Student: The target is the DUF1871 domain-containing protein from Eubacteriales: MLMKVRKIINEFDPLGLLPYAPPDEYEGEIRGIILFLEDNKGCDLAVLANQIFETFKRTLGVDAFRKSIEDCRQVAYKILSR

The starting antibody Fv is: VH: QVQLVQSGAEVKKPGSSVKVSCKASGGFSLAFGFSWVRQAPGQGLEWMGWINFKNGETNYAQKFQGRVIITADESSNTAYMELNSLKSEDTAVYYCAKNSRGYDDLTGRYYYYVLSIWGQGTMVTVSS VL: DIVLTQTPLSLPVSLGDQASISCRSSQSLLHSNGNTYLHWYLQKPGQSPKLLIYKVSNRFSGVPDRFSGSGSGTDFTLKISRVEAEDLGVYFCSQSLEDPRTTFGAGTKLELK

Modelled complex:
């Protein structure tokens, strides 16, 4: 789960930084998402998408976080897919 | 392409001030840590200070405390460094650079370490 | 402040040589979280510094595998297994133990004999 979530979140790269930074830029957000999934087993797509959106909006701020809730739904879909 | 673009070269008289700008372009955001580093001609690198773009927190090297002011404008994605009471010894190239952040699993806190994206440099010459 | 001492300050080489640059810290750079915050930058003539190695031994993206970093505690080494013309410039070690505060070594100029 952790490796899957890390890969997906790093590919998402909401600040566009990872080609130009060491690979641990989003580890805090990744950990927060993992904890949410552990505490909310069986959560649906919309719930996880909102959690991802609010996590990054809170940690990055409204001016820096330019991804939409729809972008976060695509991320959530990948995380929940087998 | 991700870039930090700095304002142009400046020639200043002793006792005046200079303000250098540094703007991120290419789709990345200056959300977190950001540093200023200078290099006098033929000399090494000297870290001047840092700002957290999100909350405005600053940390200055003791040598520059009281003379340097680092600010940020999140809405324009631009950082600024102002150096006051200029002396000839302040003649240098001034670089802005983005700190990468890491996460400490033991403390649950972010930390700011390497300078992974650098501006092109701004030459500031202080002469009579 | 934590002082970094680089040796040598000038390193004349021929292309194809192995090169080794030392950095010594005035105190241990090992953090209680298990990381060691010693980094290497290269500044080529007329360019901005660029990150080369982070946390002792991790090559930054795009850095050739002929570059390697090693060391622990207070003693660190950057090695270039086979110097190429594009490797010429000034190498700086740097530390970030008490983030965001940063100090640099004085630099080592890698230059042709």
């Amino acid at each position: 789960m952790l490796m899957k979530v890390r890969k997906i979140i790093n590919e998402f790269d909401p600040l566009g930084l990872l080609p130009y930074a060491p690979p641990d830029e989003y580890e805090g957000e990744i950990r927060g998402i993992i904890l949410f999934l552990e505490d909310n087993k069986g959560c649906d797509l919309a719930v996880l998408a909102n959690q991802i959106f609010e996590t990054f909006k809170r940690t990055l701020g409204v001016d820096a976080f330019r991804k939409s809730i729809e972008d976060c739904r695509q991320v959530a879909y990948k995380i929940l897919s087998r | 392409q991700v870039q930090l673009v700095q304002s142009g070269a400046e020639v200043k008289k002793p006792g005046s001030s200079v303000k250098v700008s540094c703007k991120a372009s290419g789709g990345f955001s200056l959300a977190f840590g950001f540093s200023w580093v200078r290099q006098a001609p033929g000399q090494g690198l000297e870290w001047m200070g840092w700002i957290n773009f999100k909350n405005g927190e600053t940390n200055y090297a003791q040598k520059f405390q009281g003379r340097v002011i680092i600010t940020a404008d999140e809405s324009s994605n631009t950082a600024y460094m102002e150096l006051n009471s200029l002396k000839s010894e302040d003649t240098a190239v001034y670089y802005c650079a983005k700190n990468s952040r890491g996460y400490d699993d033991l403390t649950g806190r972010y930390y700011y370490y390497v300078l992974s994206i650098w501006g092109q440099g701004t030459m500031v010459t202080v002469s009579s | 402040d934590i002082v970094l001492t680089q040796t040598p300050l000038s390193l004349p080489v021929s292309l194809g040589d192995q090169a080794s640059i030392s950095c010594r810290s005035s105190q241990s750079l090992l953090h209680s979280n298990g990381n060691t915050y010693l980094h290497w930058y290269l500044q080529k003539p007329g360019q901005s510094p660029k990150l080369l190695i982070y946390k002792v031994s991790n090559r930054f993206s795009g850095v050739p595998d002929r570059f390697s970093g090693s060391g622990s505690g207070t003693d660190f080494t950057l090695k270039i297994s086979r110097v190429e013309a594009e490797d010429l410039g000034v190498y700086f070690c740097s530390q970030s133990l008490e983030d965001p505060r940063t100090t640099f070594g004085a630099g080592t100029k890698l230059e042709l004999k």

All structures and binding outcomes here are computed rather than measured.

Numbering each chain sequentially, what does LC F60→W do in the first step?

Tutor: It is predicted to weaken binding. In CDR-L2, F60 rests against the target's Y20, A21 and P22. With tryptophan the model finds no reliable pose, perhaps because the larger ring does not fit.

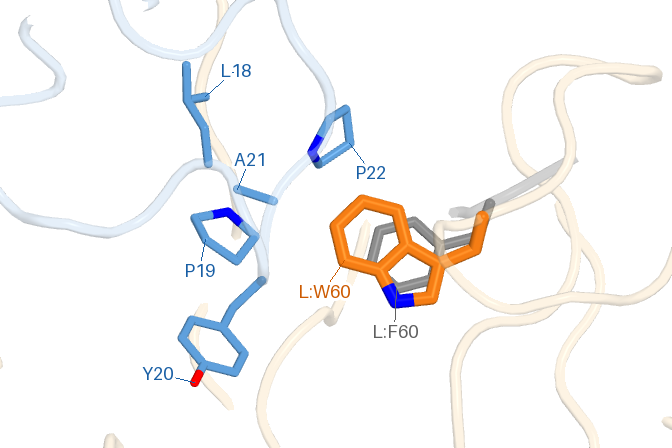
LC F60→W near target Y20, A21 and P22, with the old side chain gray, the new one orange and target residues blue. In every panel, a dashed line is a polar contact in that particular model; only those that persist from model to model count as bonds in the text.

Student: What about HC Y103→N with D105→E, in CDR-H3?

Tutor: The pair is predicted to be neutral. N103 keeps tyrosine's contacts with target E27 and G28 but loses R31, and E105 only grazes R31 where aspartate forms a salt bridge. Those links seem dispensable here.

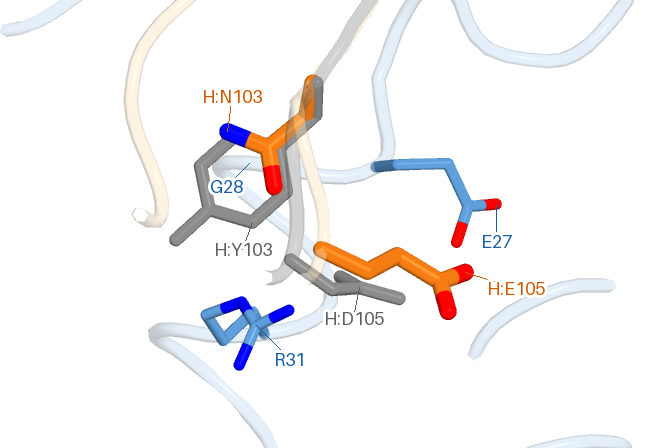
HC Y103→N and D105→E near target E27, G28 and R31.

Student: And HC F34→A, in CDR-H1?

Tutor: Predicted binding is about the same. Neither side chain steadily touches the target, although HC F32 and S100 pick up contacts. The parent sequence stays.

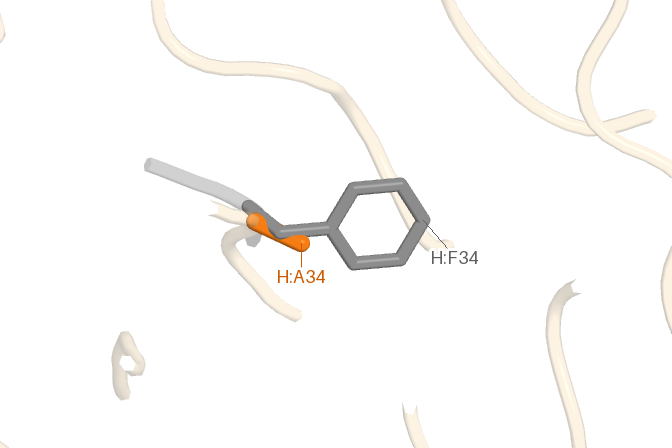
HC F34→A, with no target residue close enough to draw.

Student: How does HC S116→E fare?

Tutor: It brings a large predicted loss. This CDR-H3 serine hydrogen-bonds to the backbone of target Y20, while glutamate leaves no credible pose. A longer, charged side chain may be hard to accommodate near target E25.

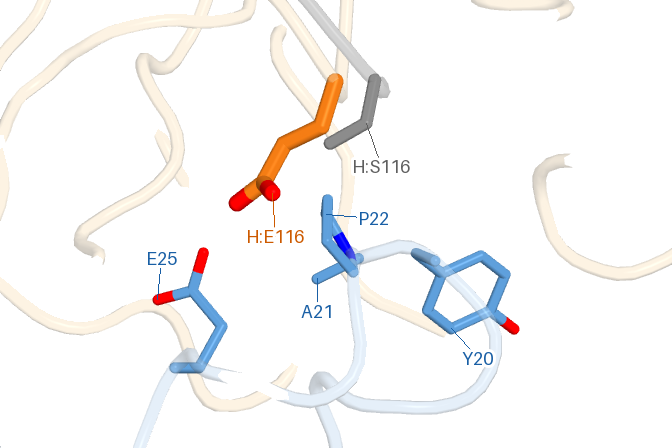
HC S116→E near target Y20, A21, P22 and E25.

Student: What happens with HC Y113→F and LC F60→I?

Tutor: Together they are predicted to be beneficial, and both enter the parent sequence. In CDR-H3, F113 gives up the hydrogen bond to target D24 but stays against P22. LC I60 still covers target Y20, A21 and P22, and HC S116 shifts from the Y20 backbone to A21. Nonpolar packing seems to suit this loop, though neither mutation can be credited alone.

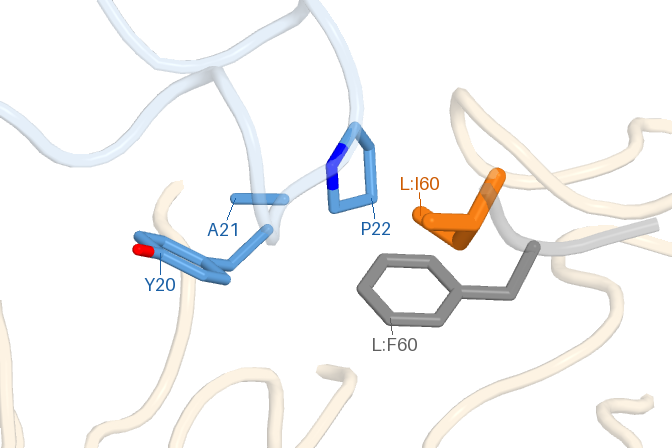
LC F60→I near target Y20, A21 and P22.

Student: What of HC R101→Y, in CDR-H3?

Tutor: The design is far less likely to bind, by the model. Arginine forms salt bridges with target E25 and E29 and hydrogen-bonds to the E25 backbone. Tyrosine gives no dependable pose, plausibly because it cannot match that acidic pair's charge.

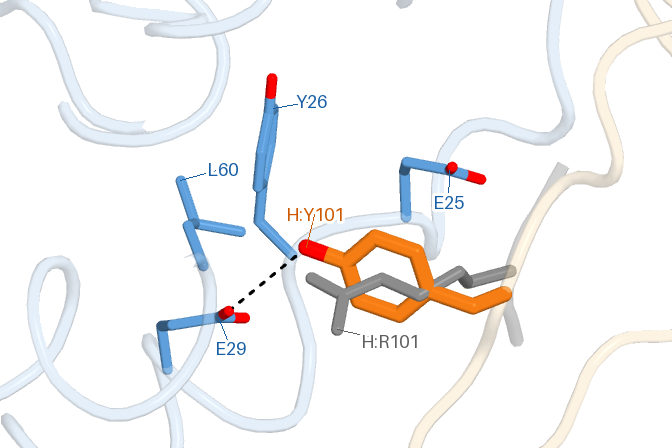
HC R101→Y near target E25, Y26, E29 and L60.

Student: Suppose we combine HC S100→K and LC Y54→R.

Tutor: Predicted binding is much weaker. S100, in CDR-H3, just brushes target A21, P22 and E25, while the framework Y54 leans on P22. The mutant has no convincing pose. Either long, charged side chain could disrupt the packing around that proline.

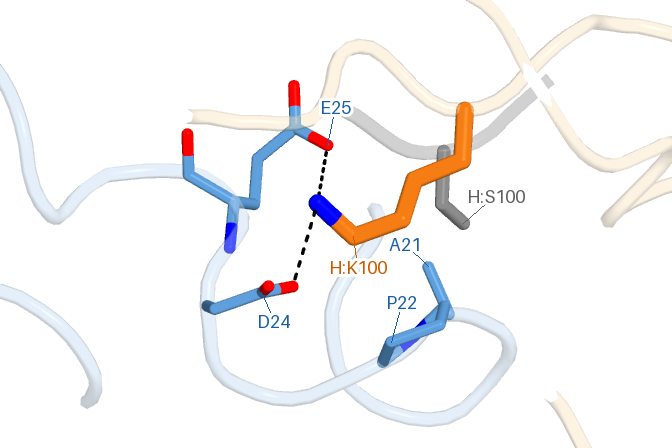
HC S100→K near target A21, P22, D24 and E25.

Student: And HC Y110→M, in CDR-H3?

Tutor: That is a predicted gain, and it is carried forward. Methionine loses tyrosine's hydrogen bond to target E29, keeps G28 and adds E27. Meanwhile HC S29 and L30 form hydrogen bonds to the backbone of target L60, so the benefit may come from a shift across the interface.

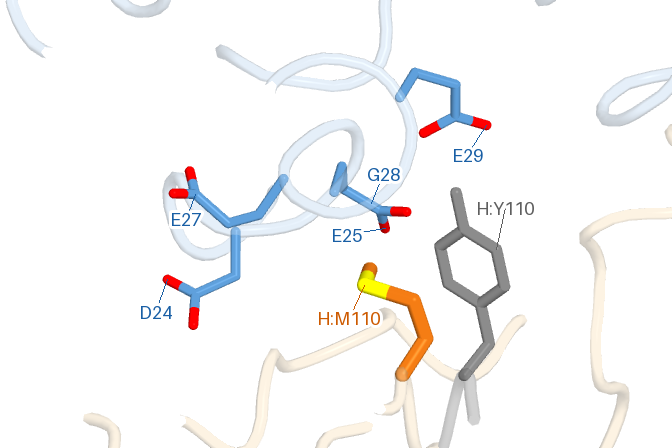
HC Y110→M near target E27, G28 and E29.

Student: How about HC F28→Y with S116→L?

Tutor: They are predicted to be strongly deleterious. In the parent sequence, CDR-H1's F28 hardly reaches target A64, and S116 sits against A21. The mutant finds no trustworthy pose. Crowding at 116 would agree with the glutamate result, but Y28 may also contribute.

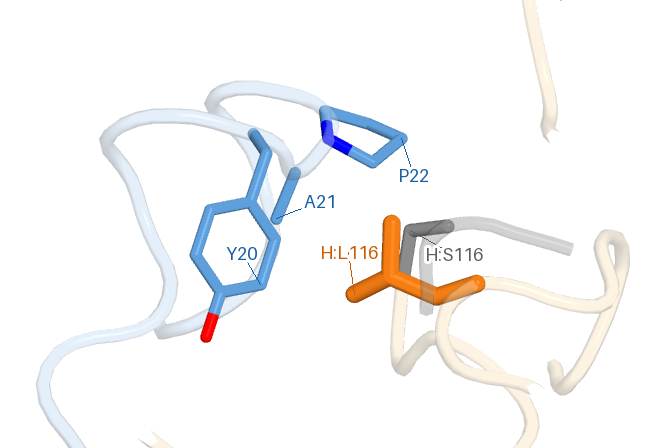
HC S116→L near target Y20, A21 and P22.

Student: What comes of HC S29→N with Y103→F?

Tutor: The result is a predicted loss. In CDR-H1, N29 trades serine's hydrogen bond to the target L60 backbone for bonds to A64 and R66, and HC L30 lets go of target L60 and G61. F103 still meets target E27 and R31, but its backbone no longer bonds to D24. Displacement of CDR-H1 is one possible cause.

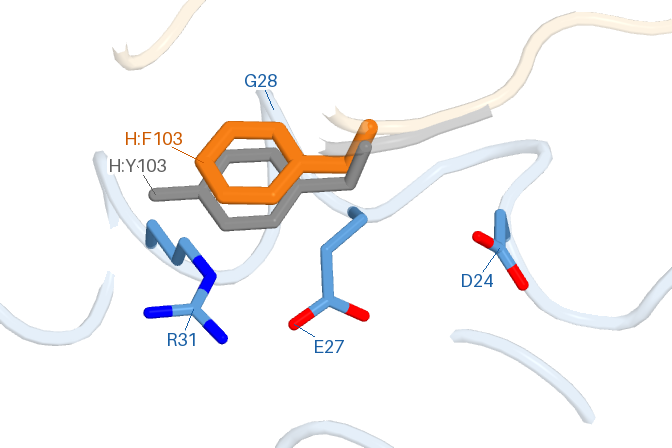
HC Y103→F near target D24, E27, G28 and R31.

Student: What does HC N99→R do, in CDR-H3?

Tutor: It is predicted to weaken binding greatly. Asparagine only skims target E25, and arginine makes no lasting target contact. HC S29 and L30 lose their bonds to the target L60 backbone, which suggests that the bulky side chain disturbs the loops indirectly.

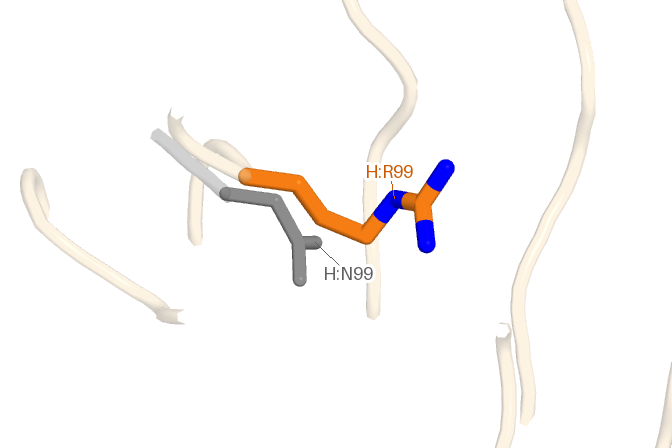
HC N99→R, with no target residue close enough to draw.

Student: And HC K98→L with R101→N, both in CDR-H3?

Tutor: Predicted binding is far weaker. K98 lies against target L17 and forms a salt bridge with E25, whereas leucine does neither. N101 hydrogen-bonds to E25 but loses the salt bridges to E25 and E29. Hydrogen bonds alone probably cannot replace these charges.

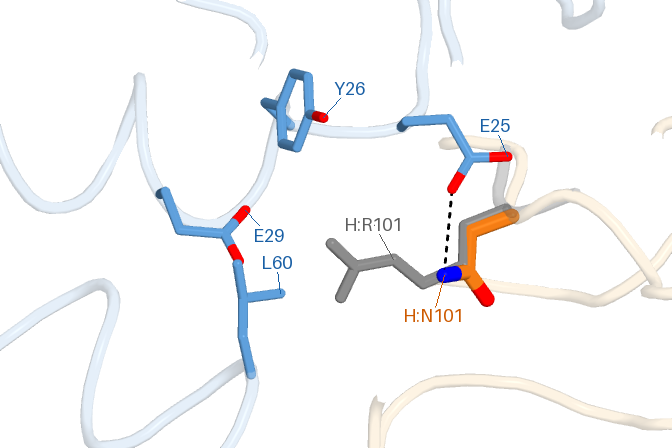
HC R101→N near target E25, Y26, E29 and L60.

Student: What about HC R101→G by itself?

Tutor: It gives a large predicted loss. Glycine has no side chain to pair with target E25 and E29, and no reliable pose emerges. Since both tiny and bulky replacements fare badly, the charge likely matters.

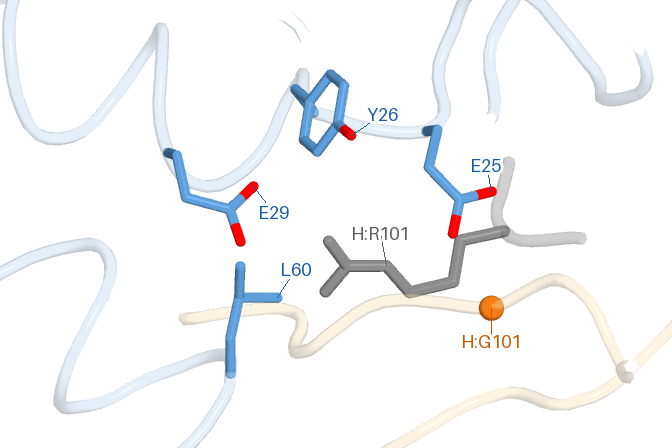
HC R101→G near target E25, Y26, E29 and L60.

Student: How do HC S29→K and R101→T fare together?

Tutor: The model makes this design much less likely to bind. K29 loses serine's hold on target L60 and finds no steady partner, while T101 scarcely reaches D24 and E25. The missing arginine could suffice to explain this, so lysine's share is unclear.

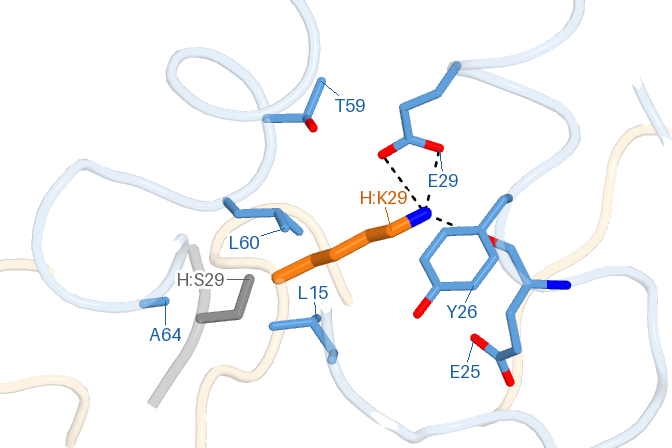
HC S29→K near target L15, T59, L60 and A64.

Student: What happens with HC L30→P, in CDR-H1?

Tutor: It is predicted to strengthen binding and joins the parent sequence. Proline still nestles against target L60 and G61, though leucine's backbone hydrogen bond to L60 is gone. HC F28 gains contact with target D63 and a backbone bond to A64. Proline may hold the loop in a favorable shape.

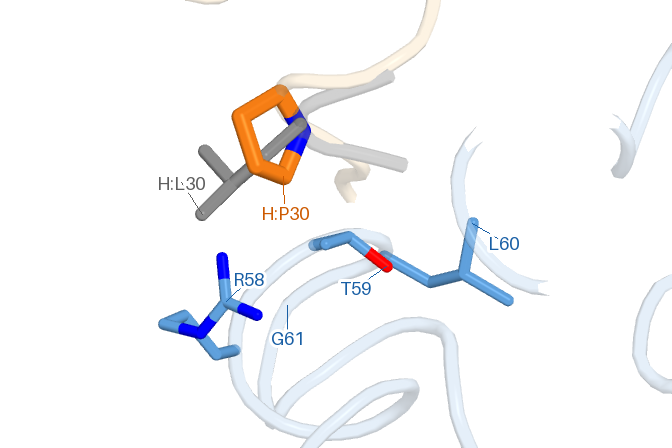
HC L30→P near target T59, L60 and G61.

Student: And HC M110→Y with LC S61→A?

Tutor: The pair is a predicted gain and is kept. Methionine touches only target E27 and G28. The restored tyrosine lies along E25, Y26, G28 and E29, hydrogen-bonding to E29 and the backbones of E25, E27 and G28. In CDR-L2, alanine meets target P19 as serine does. Tyrosine may fit better now that other positions have changed, but its effect cannot be separated from alanine's.

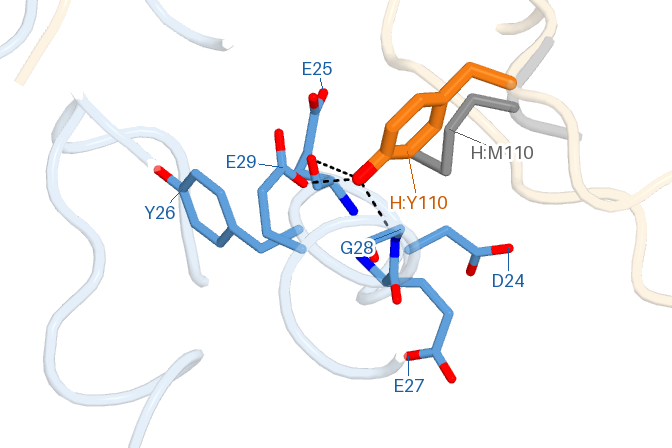
HC M110→Y near target E25, Y26, E27, G28 and E29.

Student: Which design is best overall?

Tutor: This latest one: VH: QVQLVQSGAEVKKPGSSVKVSCKASGGFSPAFGFSWVRQAPGQGLEWMGWINFKNGETNYAQKFQGRVIITADESSNTAYMELNSLKSEDTAVYYCAKNSRGYDDLTGRYYYFVLSIWGQGTMVTVSS VL: DIVLTQTPLSLPVSLGDQASISCRSSQSLLHSNGNTYLHWYLQKPGQSPKLLIYKVSNRIAGVPDRFSGSGSGTDFTLKISRVEAEDLGVYFCSQSLEDPRTTFGAGTKLELK

It carries HC L30→P and Y113→F with LC F60→I and S61→A. Its predicted binding is far stronger than the starting design's, and its modelled interface is confident.

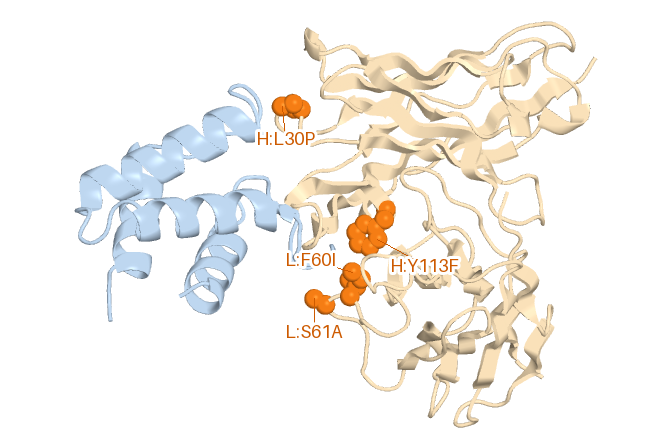
The whole final complex, with the target pale blue, the binder pale orange and side chains that differ from the start as orange spheres.

Student: So what does this target want from a binder?

Tutor: The predictions favor positive charge facing target E25 and E29, above all HC R101, probably supported by K98. Around the target's P19 to P22 loop, they favor mostly nonpolar packing from HC F113 and V114 and LC Y54, I60 and A61, with small residues at HC 100 and 116. Near target L60 to A64, they favor HC P30 and its accompanying backbone bonds from F28 and S29. HC 110 can cover target G28 with tyrosine or methionine, depending on context, while the links to target R31 look less essential.

They argue against replacing HC R101, putting tryptophan at LC 60, or introducing long, charged side chains at HC 99, 100 or 116, although the evidence at 100 comes from a paired mutation.